A binder for this site has to cover exposed hydrocarbon while accommodating the polar groups scattered through it. The target, a carrier domain-containing protein from Actinomycetes, presents leucine, valine, isoleucine and proline side chains on its helices and loops, alongside serine, asparagine and arginine. Burying the first set is generally favorable, whereas burying the second costs their hydrogen bonds to water unless the binder supplies replacements.

The target sequence is: MAQDATARTDEITEKVTSFIRERFLDGDPQGELDETTPLLEWGVLNSLNTVVLLNYVRTDLGVTVPPRKINARDLKNIRNISEMIRKIAAESAA

The starting design, a 70-residue minibinder, is: SNLSPAELRREFRKARKTTKQALEITEEIIAYYEANIENLSPEDRAMLRSLIKDRETLKSVIAFLDAALS

Computed backbone of the complex, before any changes:
């Protein structure tokens, strides 16, 4: 559990971070993005960018995020998004 | 700067597919939010209003791409 969960967590966080950095922040040339960056407050995630991210997660990570997880708390930052994705992925594997 | 006709059609097909996927997700979120409107935070209500506008924009983009690809 801990070994596989830890490795998957790092991979998910890395992929989500890279997608946000490249797709929404032009590579983040100022180096401002980290996993606690408040994405909704900064406007990085608006409604359309949220849907674009969710589509990436479904098609590339194989995780379908249910609508009930689309809220300000779960989408606050990369840490919360990654935790949400990991939890959903674990539920699907059970 | 100039794509060939074949390259342009391929890009339009990719855009259509991606836009349809975005519309599907947008509509699912709107349906959930509307069914649970009394439980939405002010931030979630603002998100709902934006998604409703996005839905109309996405539909318009799909209509344009359908016409361009016909």
């Amino acid at each position: 559990m801990a070994q596989d969960a830890t490795a998957r967590t790092d991979e998910i966080t890395e992929k989500v971070t890279s997608f946000i950095r490249e797709r929404f922040l032009d590579g983040d040339p100022q180096g401002e993005l980290d996993e606690t960056t408040p994405l909704l407050e900064w406007g990085v995630l608006n409604s359309l960018n949220t849907v674009v991210l969710l589509n990436y997660v479904r098609t590339d990570l194989g995780v379908t995020v249910p609508p009930r997880k689309i809220n300000a708390r779960d989408l606050k930052n990369i840490r919360n998004i990654s935790e949400m994705i990991r939890k959903i992925a674990a539920e699907s594997a059970a | 700067s100039n794509l060939s006709p074949a390259e342009l059609r391929r890009e339009f097909r990719k855009a259509r597919k991606t836009t349809k996927q975005a519309l599907e997700i947008t509509e699912e979120i709107i349906a959930y939010y509307e069914a649970n409107i009394e439980n939405l935070s002010p931030e979630d209500r603002a998100m709902l209003r934006s998604l409703i506008k996005d839905r109309e924009t996405l539909k318009s983009v799909i209509a344009f791409l359908d016409a361009a690809l016909s």

No affinity measurements underlie what follows; the structures and outcomes are all predictions.

The binder meets the target with two helices. On the first, Gln21 hydrogen-bonds to the target's Asn55, Glu24 forms a salt bridge with its Arg58, and Ile25 lies against its Val51, Leu54, Asn55 and Arg58. Further along, binder residues Ile29, Tyr32 and Tyr33 cover the target's Pro67, Arg68 and Ile70. On the second helix, Met47, Leu51 and Asp54 gather around the target's Ser47 and Leu48. Each candidate is made from the current lead, initially this design, and compared with it. All mutations are in the binder.

The candidate E24Y/I25Q ranks far worse than the starting design and is set aside. It yields no reliable model of the complex, so its contacts cannot be read. The mutations remove Glu24's salt bridge to the target's Arg58 and put a polar amide where Ile25 covered the target's Val51 and Leu54. An amide is a plausible misfit on that nonpolar patch, but the two effects cannot be separated.

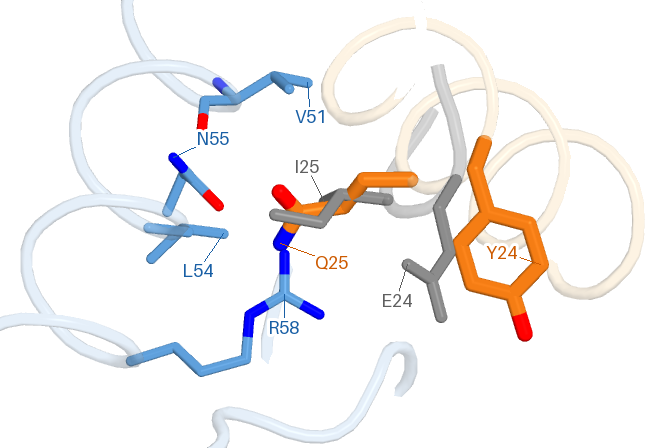
E24Y/I25Q is shown beside the target's Val51, Leu54, Asn55 and Arg58, with old side chains in gray, new ones in orange and target residues in blue. The close-ups each come from a single predicted structure, whose polar contacts are dashed; a bond that most other predictions lack is treated as absent in the text.

With Y33F/D66E, predicted affinity is higher, and this candidate becomes the current lead. The binder's Tyr33 hydrogen-bonded to the backbone of the target's Ile70; phenylalanine, lacking the hydroxyl, rests against that residue instead. Nonpolar contact may serve as well here as the hydrogen bond, or better. Position 66 has no persistent target contact as either acid, though an indirect contribution remains possible.

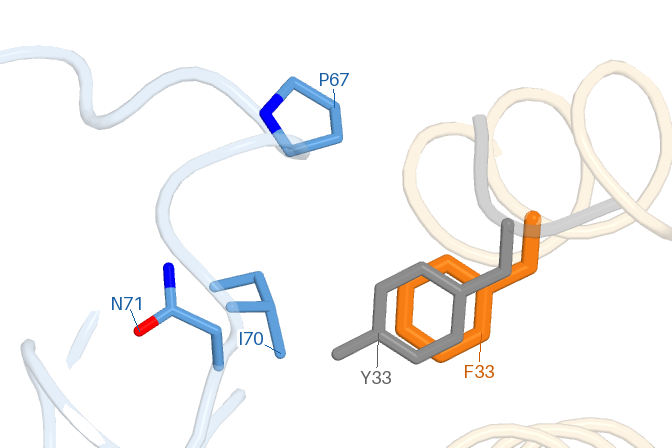
Y33F is shown with the target's Pro67, Ile70 and Asn71.

I29L/D44M is expected to help, and both mutations are carried forward. Where the binder's Ile29 met only the target's Ile70, leucine also reaches Pro67. On the second helix, Asp44 had no lasting contact, while methionine lies along the target's Ile70 and Asn71. Broader coverage of this loop by nonpolar side chains probably accounts for the gain, even though the binder's Asp54 loses its side-on contact with the target's Leu48.

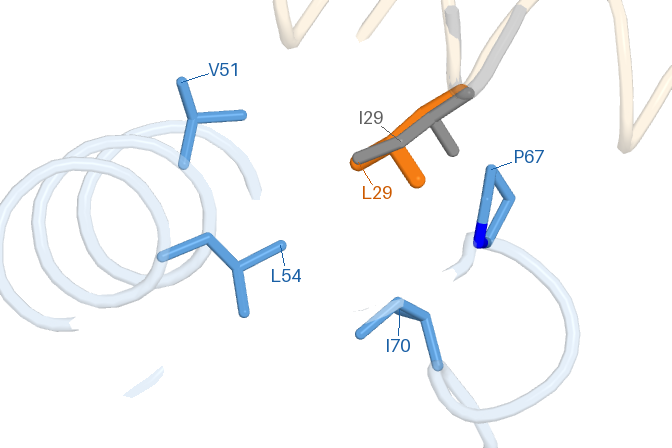
I29L is shown with the target's Val51, Leu54, Pro67 and Ile70.

A22N/S50G ranks better and takes over as the current lead. The binder's Ala22 only grazed the target's Val51, whereas asparagine is long enough to lean on it and hydrogen-bond to the target's Asn55. Position 50 stays at the fringe of the target's Ser47 as either serine or glycine. Meanwhile, the binder's Met47 gains contact with the target's Thr50, and Asp54 settles back against Leu48. Better filling at position 22 and a small adjustment of the second helix could each contribute.

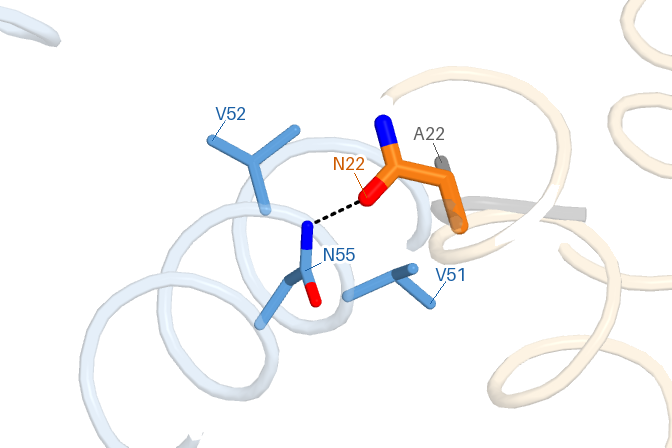
A22N is shown with the target's Val51, Val52 and Asn55.

L29V/D54Y leaves predicted affinity about the same, so the current lead stays. The shorter valine keeps the target's Ile70 but gives up Pro67. Tyrosine trades Asp54's hydrogen bonds to the target's Ser47 and Leu48 backbone for ring contact with Leu48 and Val51. The binder's Met47 gains a backbone hydrogen bond to Ser47, while its Glu43 and Met44 lose the contact they make with the target's Ala72 in the lead. Gains and losses may simply cancel.

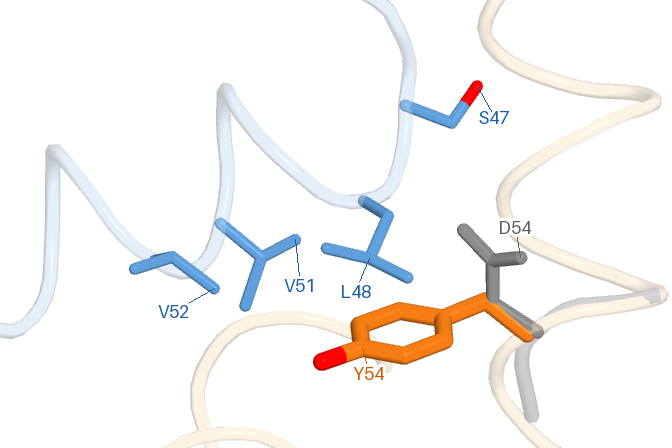
D54Y is shown with the target's Ser47, Leu48, Val51 and Val52.

For E28W/L29M, the ranking is essentially unchanged, and neither mutation is kept. The binder's Glu28 only skimmed the target's Pro67, while tryptophan spreads over Thr64, Pro66 and Pro67. Methionine at position 29 meets the target's Pro67 and Ile70 just as leucine does. The extra surface under the indole brings no net benefit, and the contacts do not reveal why.

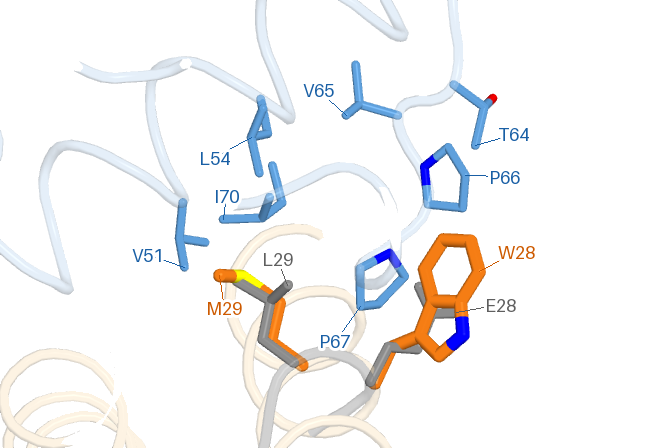
E28W/L29M is shown with the target's Thr64, Pro66, Pro67, Ile70 and neighboring residues.

F33L/L51M is expected neither to help nor to hurt, and the lead is retained. Leucine at position 33 scarcely reaches the target's Ile70, which the phenyl ring covered, and methionine at position 51 preserves leucine's contact with the target's Ser47. The binder's Glu43 also slips off the target's Ala72. Both mutated positions appear to allow some variation in nonpolar shape.

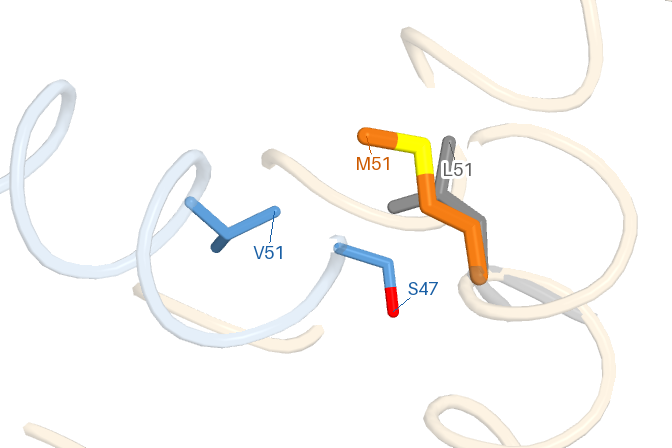
L51M is shown with the target's Ser47 and Val51.

Predicted affinity is lower for L51I/D54E, which is dropped. Isoleucine still contacts the target's Ser47. Glutamate stays against the target's Leu48 but lacks Asp54's hydrogen bonds to Ser47 and the Leu48 backbone. One extra methylene may carry the carboxylate past its partners, leaving a poorly satisfied charge without the added coverage that tyrosine offered. The branched isoleucine, less favorable in a helix than leucine, could share the cost.

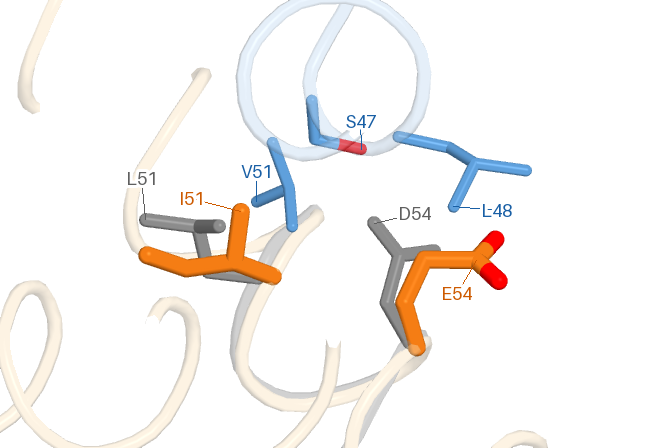
L51I/D54E is shown with the target's Ser47, Leu48 and Val51.

Q21E/N22L ranks level with the current lead and is not adopted. Glutamate retains Gln21's hydrogen bond to the target's Asn55 and adds a salt bridge to Arg58, although the binder's Ile25 loses touch with that arginine. Leucine forfeits Asn22's hydrogen bond but lies against the target's Val51, Val52 and Asn55. Nonpolar coverage may substitute for the amide, and an exposed salt bridge often gains little in competition with water.

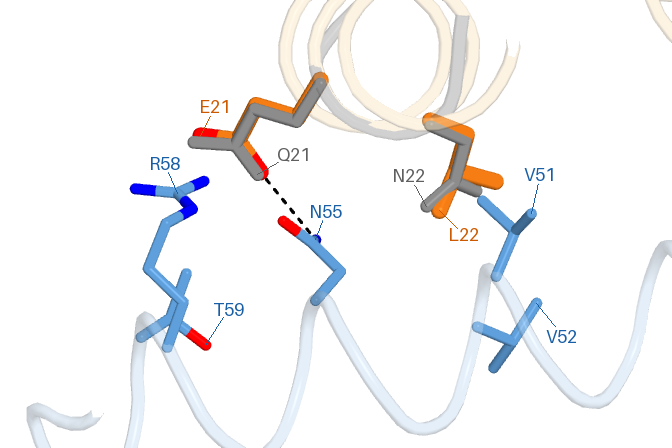
Q21E/N22L is shown with the target's Val51, Val52, Asn55, Arg58 and Thr59.

E24K/Y32D makes no appreciable difference to predicted affinity, and the lead stands. In the current lead, Glu24 already only brushes the target's Arg58, and lysine finds no stable partner. Aspartate at position 32 keeps the target's Pro67 but not Arg68, both of which tyrosine contacted. The binder's Ile25 again parts from Arg58. Tolerance of such different chemistry suggests that positions 24 and 32 are peripheral.

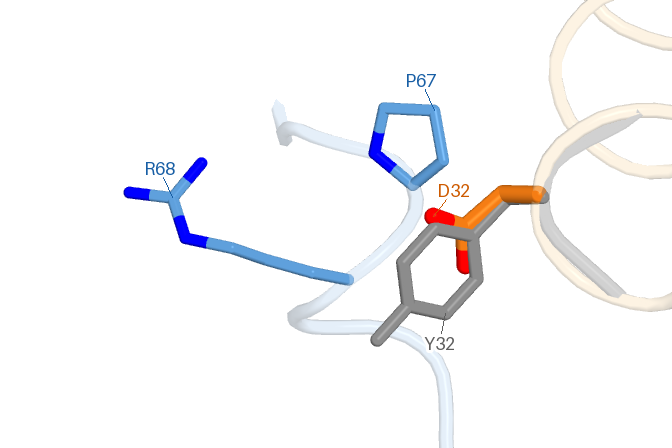
Y32D is shown with the target's Pro67 and Arg68.

N22T/M44D is expected to hurt and is discarded. Threonine keeps the target's Val51 but lacks Asn22's hydrogen bond to Asn55, without leucine's reach to Val52. Aspartate hardly meets the target's Ile70, where Met44 spanned Ile70, Asn71 and Ala72. The binder's Glu43 also leaves Ala72, and its Met47 leaves the target's Thr50. Together with the earlier gain from I29L/D44M, this points to methionine's value, although neither comparison isolates it.

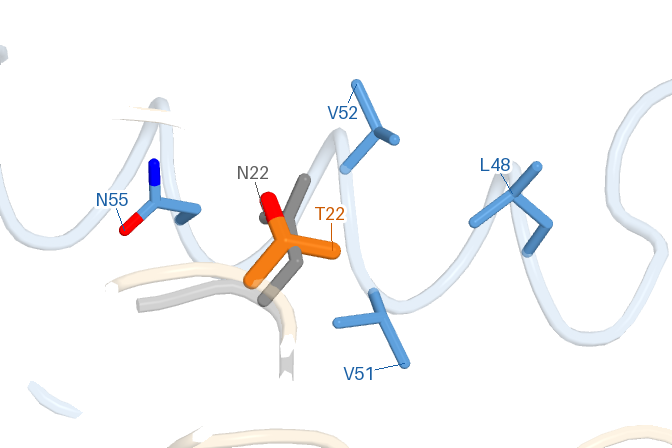
N22T is shown with the target's Leu48, Val51, Val52 and Asn55.

With E28K/E43A, the ranking is far worse, and the lead is unchanged. No trustworthy binding arrangement emerges. In the lead, Glu43 rests against the target's Ala72 and Glu28 is at the edge of its Pro67. These modest contacts hardly explain the collapse, since other candidates lose the Ala72 contact or replace Glu28 without a net penalty. Removing two acids and adding a lysine might disfavor approach to an arginine-bearing surface, but that is conjecture.

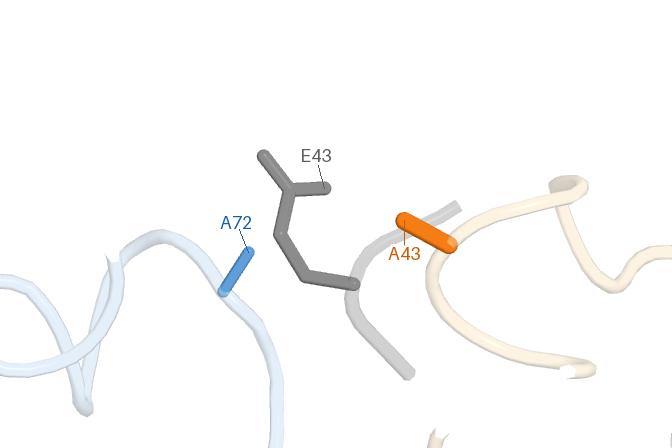
E43A is shown near the target's Ala72, with the candidate laid onto the earlier design's pose.

Q21E/F33M has about the same predicted affinity as the current lead and is not carried forward. Glutamate again preserves the hydrogen bond to the target's Asn55, this time without a salt bridge. Methionine has only glancing contact with the target's Ile70, much like leucine before it. Close contact from the Phe33 ring therefore seems dispensable.

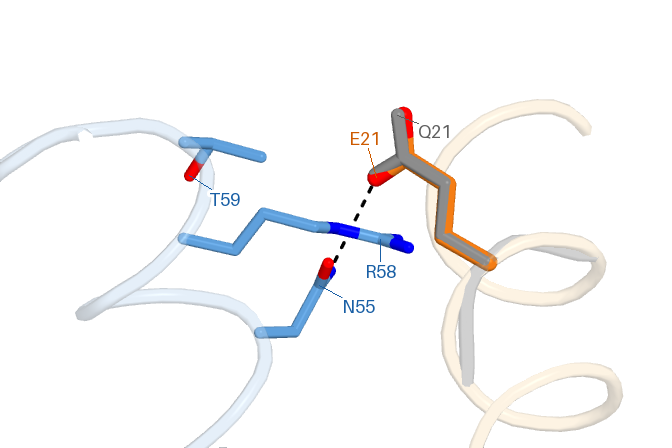
Q21E is shown with the target's Asn55, Arg58 and Thr59.

N22M/Y32F ranks neither better nor worse, so the lead remains. Methionine exchanges Asn22's hydrogen bond to the target's Asn55 for coverage of Val52 as well as Val51. Phenylalanine sits against the target's Pro67 and Arg68 as tyrosine does, suggesting that the hydroxyl matters little. The binder's Gln21 fits less closely against Asn55, and its Met44 loses the target's Ala72, with no evident net cost.

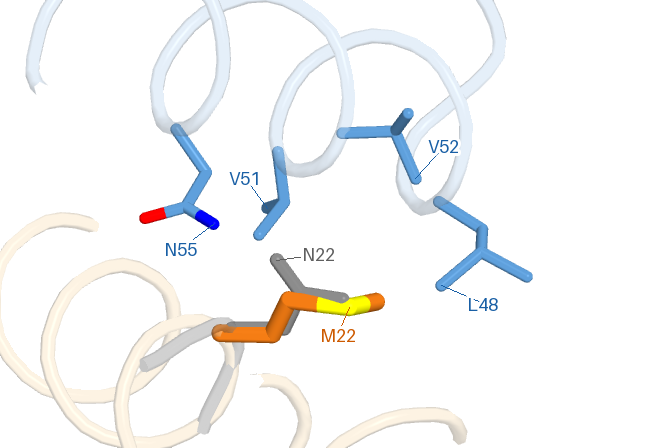
N22M is shown with the target's Leu48, Val51, Val52 and Asn55.

Predicted affinity is much lower for T26Y/D54L, and it is rejected. Tyrosine presses against the target's Val51, which Thr26 only grazed. Leucine contacts the target's Ser47 and Leu48 but cannot make Asp54's hydrogen bonds. The binder's Met47 gains a backbone hydrogen bond to Ser47, and its Met44 loses the target's Ala72. Because the D54Y candidate held level without aspartate's hydrogen bonds, their loss alone is an incomplete explanation; crowding by Tyr26 may contribute.

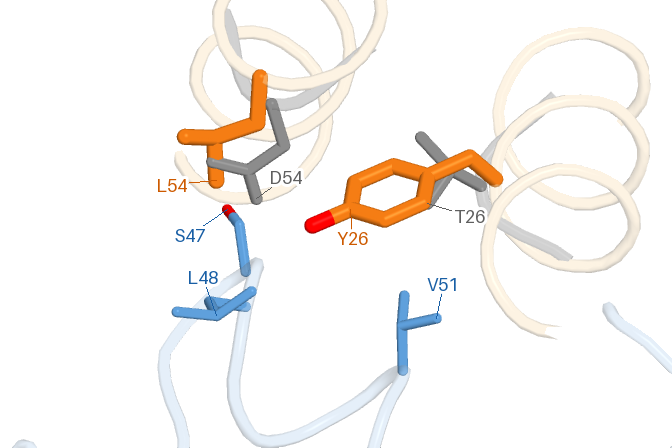
T26Y/D54L is shown with the target's Ser47, Leu48 and Val51.

T18L/N22I is expected to bind about as well as the current lead and does not replace it. Position 18 remains only marginally in touch with the target's Asn55. Isoleucine gives up Asn22's hydrogen bond and covers the target's Val51, Val52 and Asn55, reinforcing the inference that a sizable nonpolar side chain can stand in for the amide.

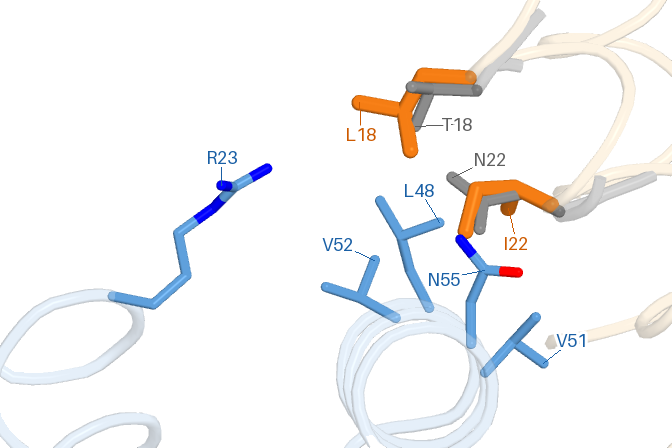
T18L/N22I is shown with the target's Leu48, Val51, Val52 and Asn55.

The best design overall carries A22N/I29L/Y33F/D44M/S50G/D66E. It ranks far better than the starting design, and its interface is predicted with confidence.

Its sequence is: SNLSPAELRREFRKARKTTKQNLEITEELIAYFEANIENLSPEMRAMLRGLIKDRETLKSVIAFLEAALS

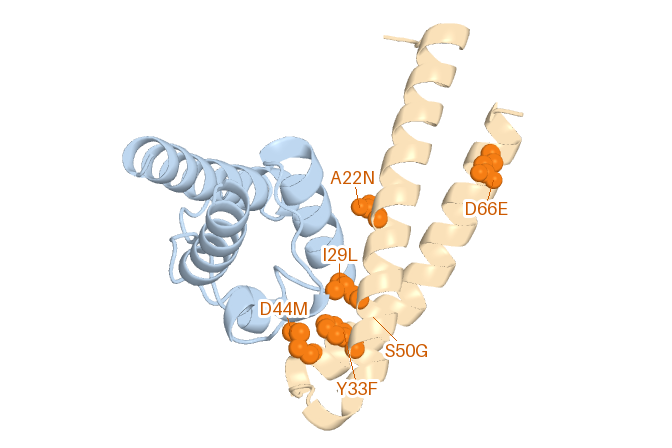
The whole final complex is shown with the target in pale blue, the binder in pale orange and the side chains that differ from the start as orange spheres.

The predictions favor a nonpolar center with well-placed polar groups beside it. On the binder's first helix, that means Ile25 over the target's Val51 and Leu54, and glutamine or glutamate at position 21 hydrogen-bonding to the target's Asn55. Binder position 22 suits either asparagine, which also bonds to Asn55, or leucine, isoleucine or methionine, which extend to Val52. Around the target's Pro67 and Ile70, the predictions favor nonpolar side chains at binder positions 29 and 33, with latitude in shape, and methionine at position 44 across Ile70, Asn71 and Ala72. At the target's Ser47 and Leu48, they favor the binder's Met47, leucine or methionine at position 51, and the short, hydrogen-bonding Asp54, with tyrosine a possible alternative. Binder positions 18, 24 and 32 appear more permissive.

The choices to avoid come from paired mutations, so each is a caution: a polar residue at binder position 25, aspartate at 44, threonine at 22, glutamate or leucine at 54, a bulky ring at 26, and the combined loss of the acids at 28 and 43. Added contact alone does not reliably raise predicted affinity against this target.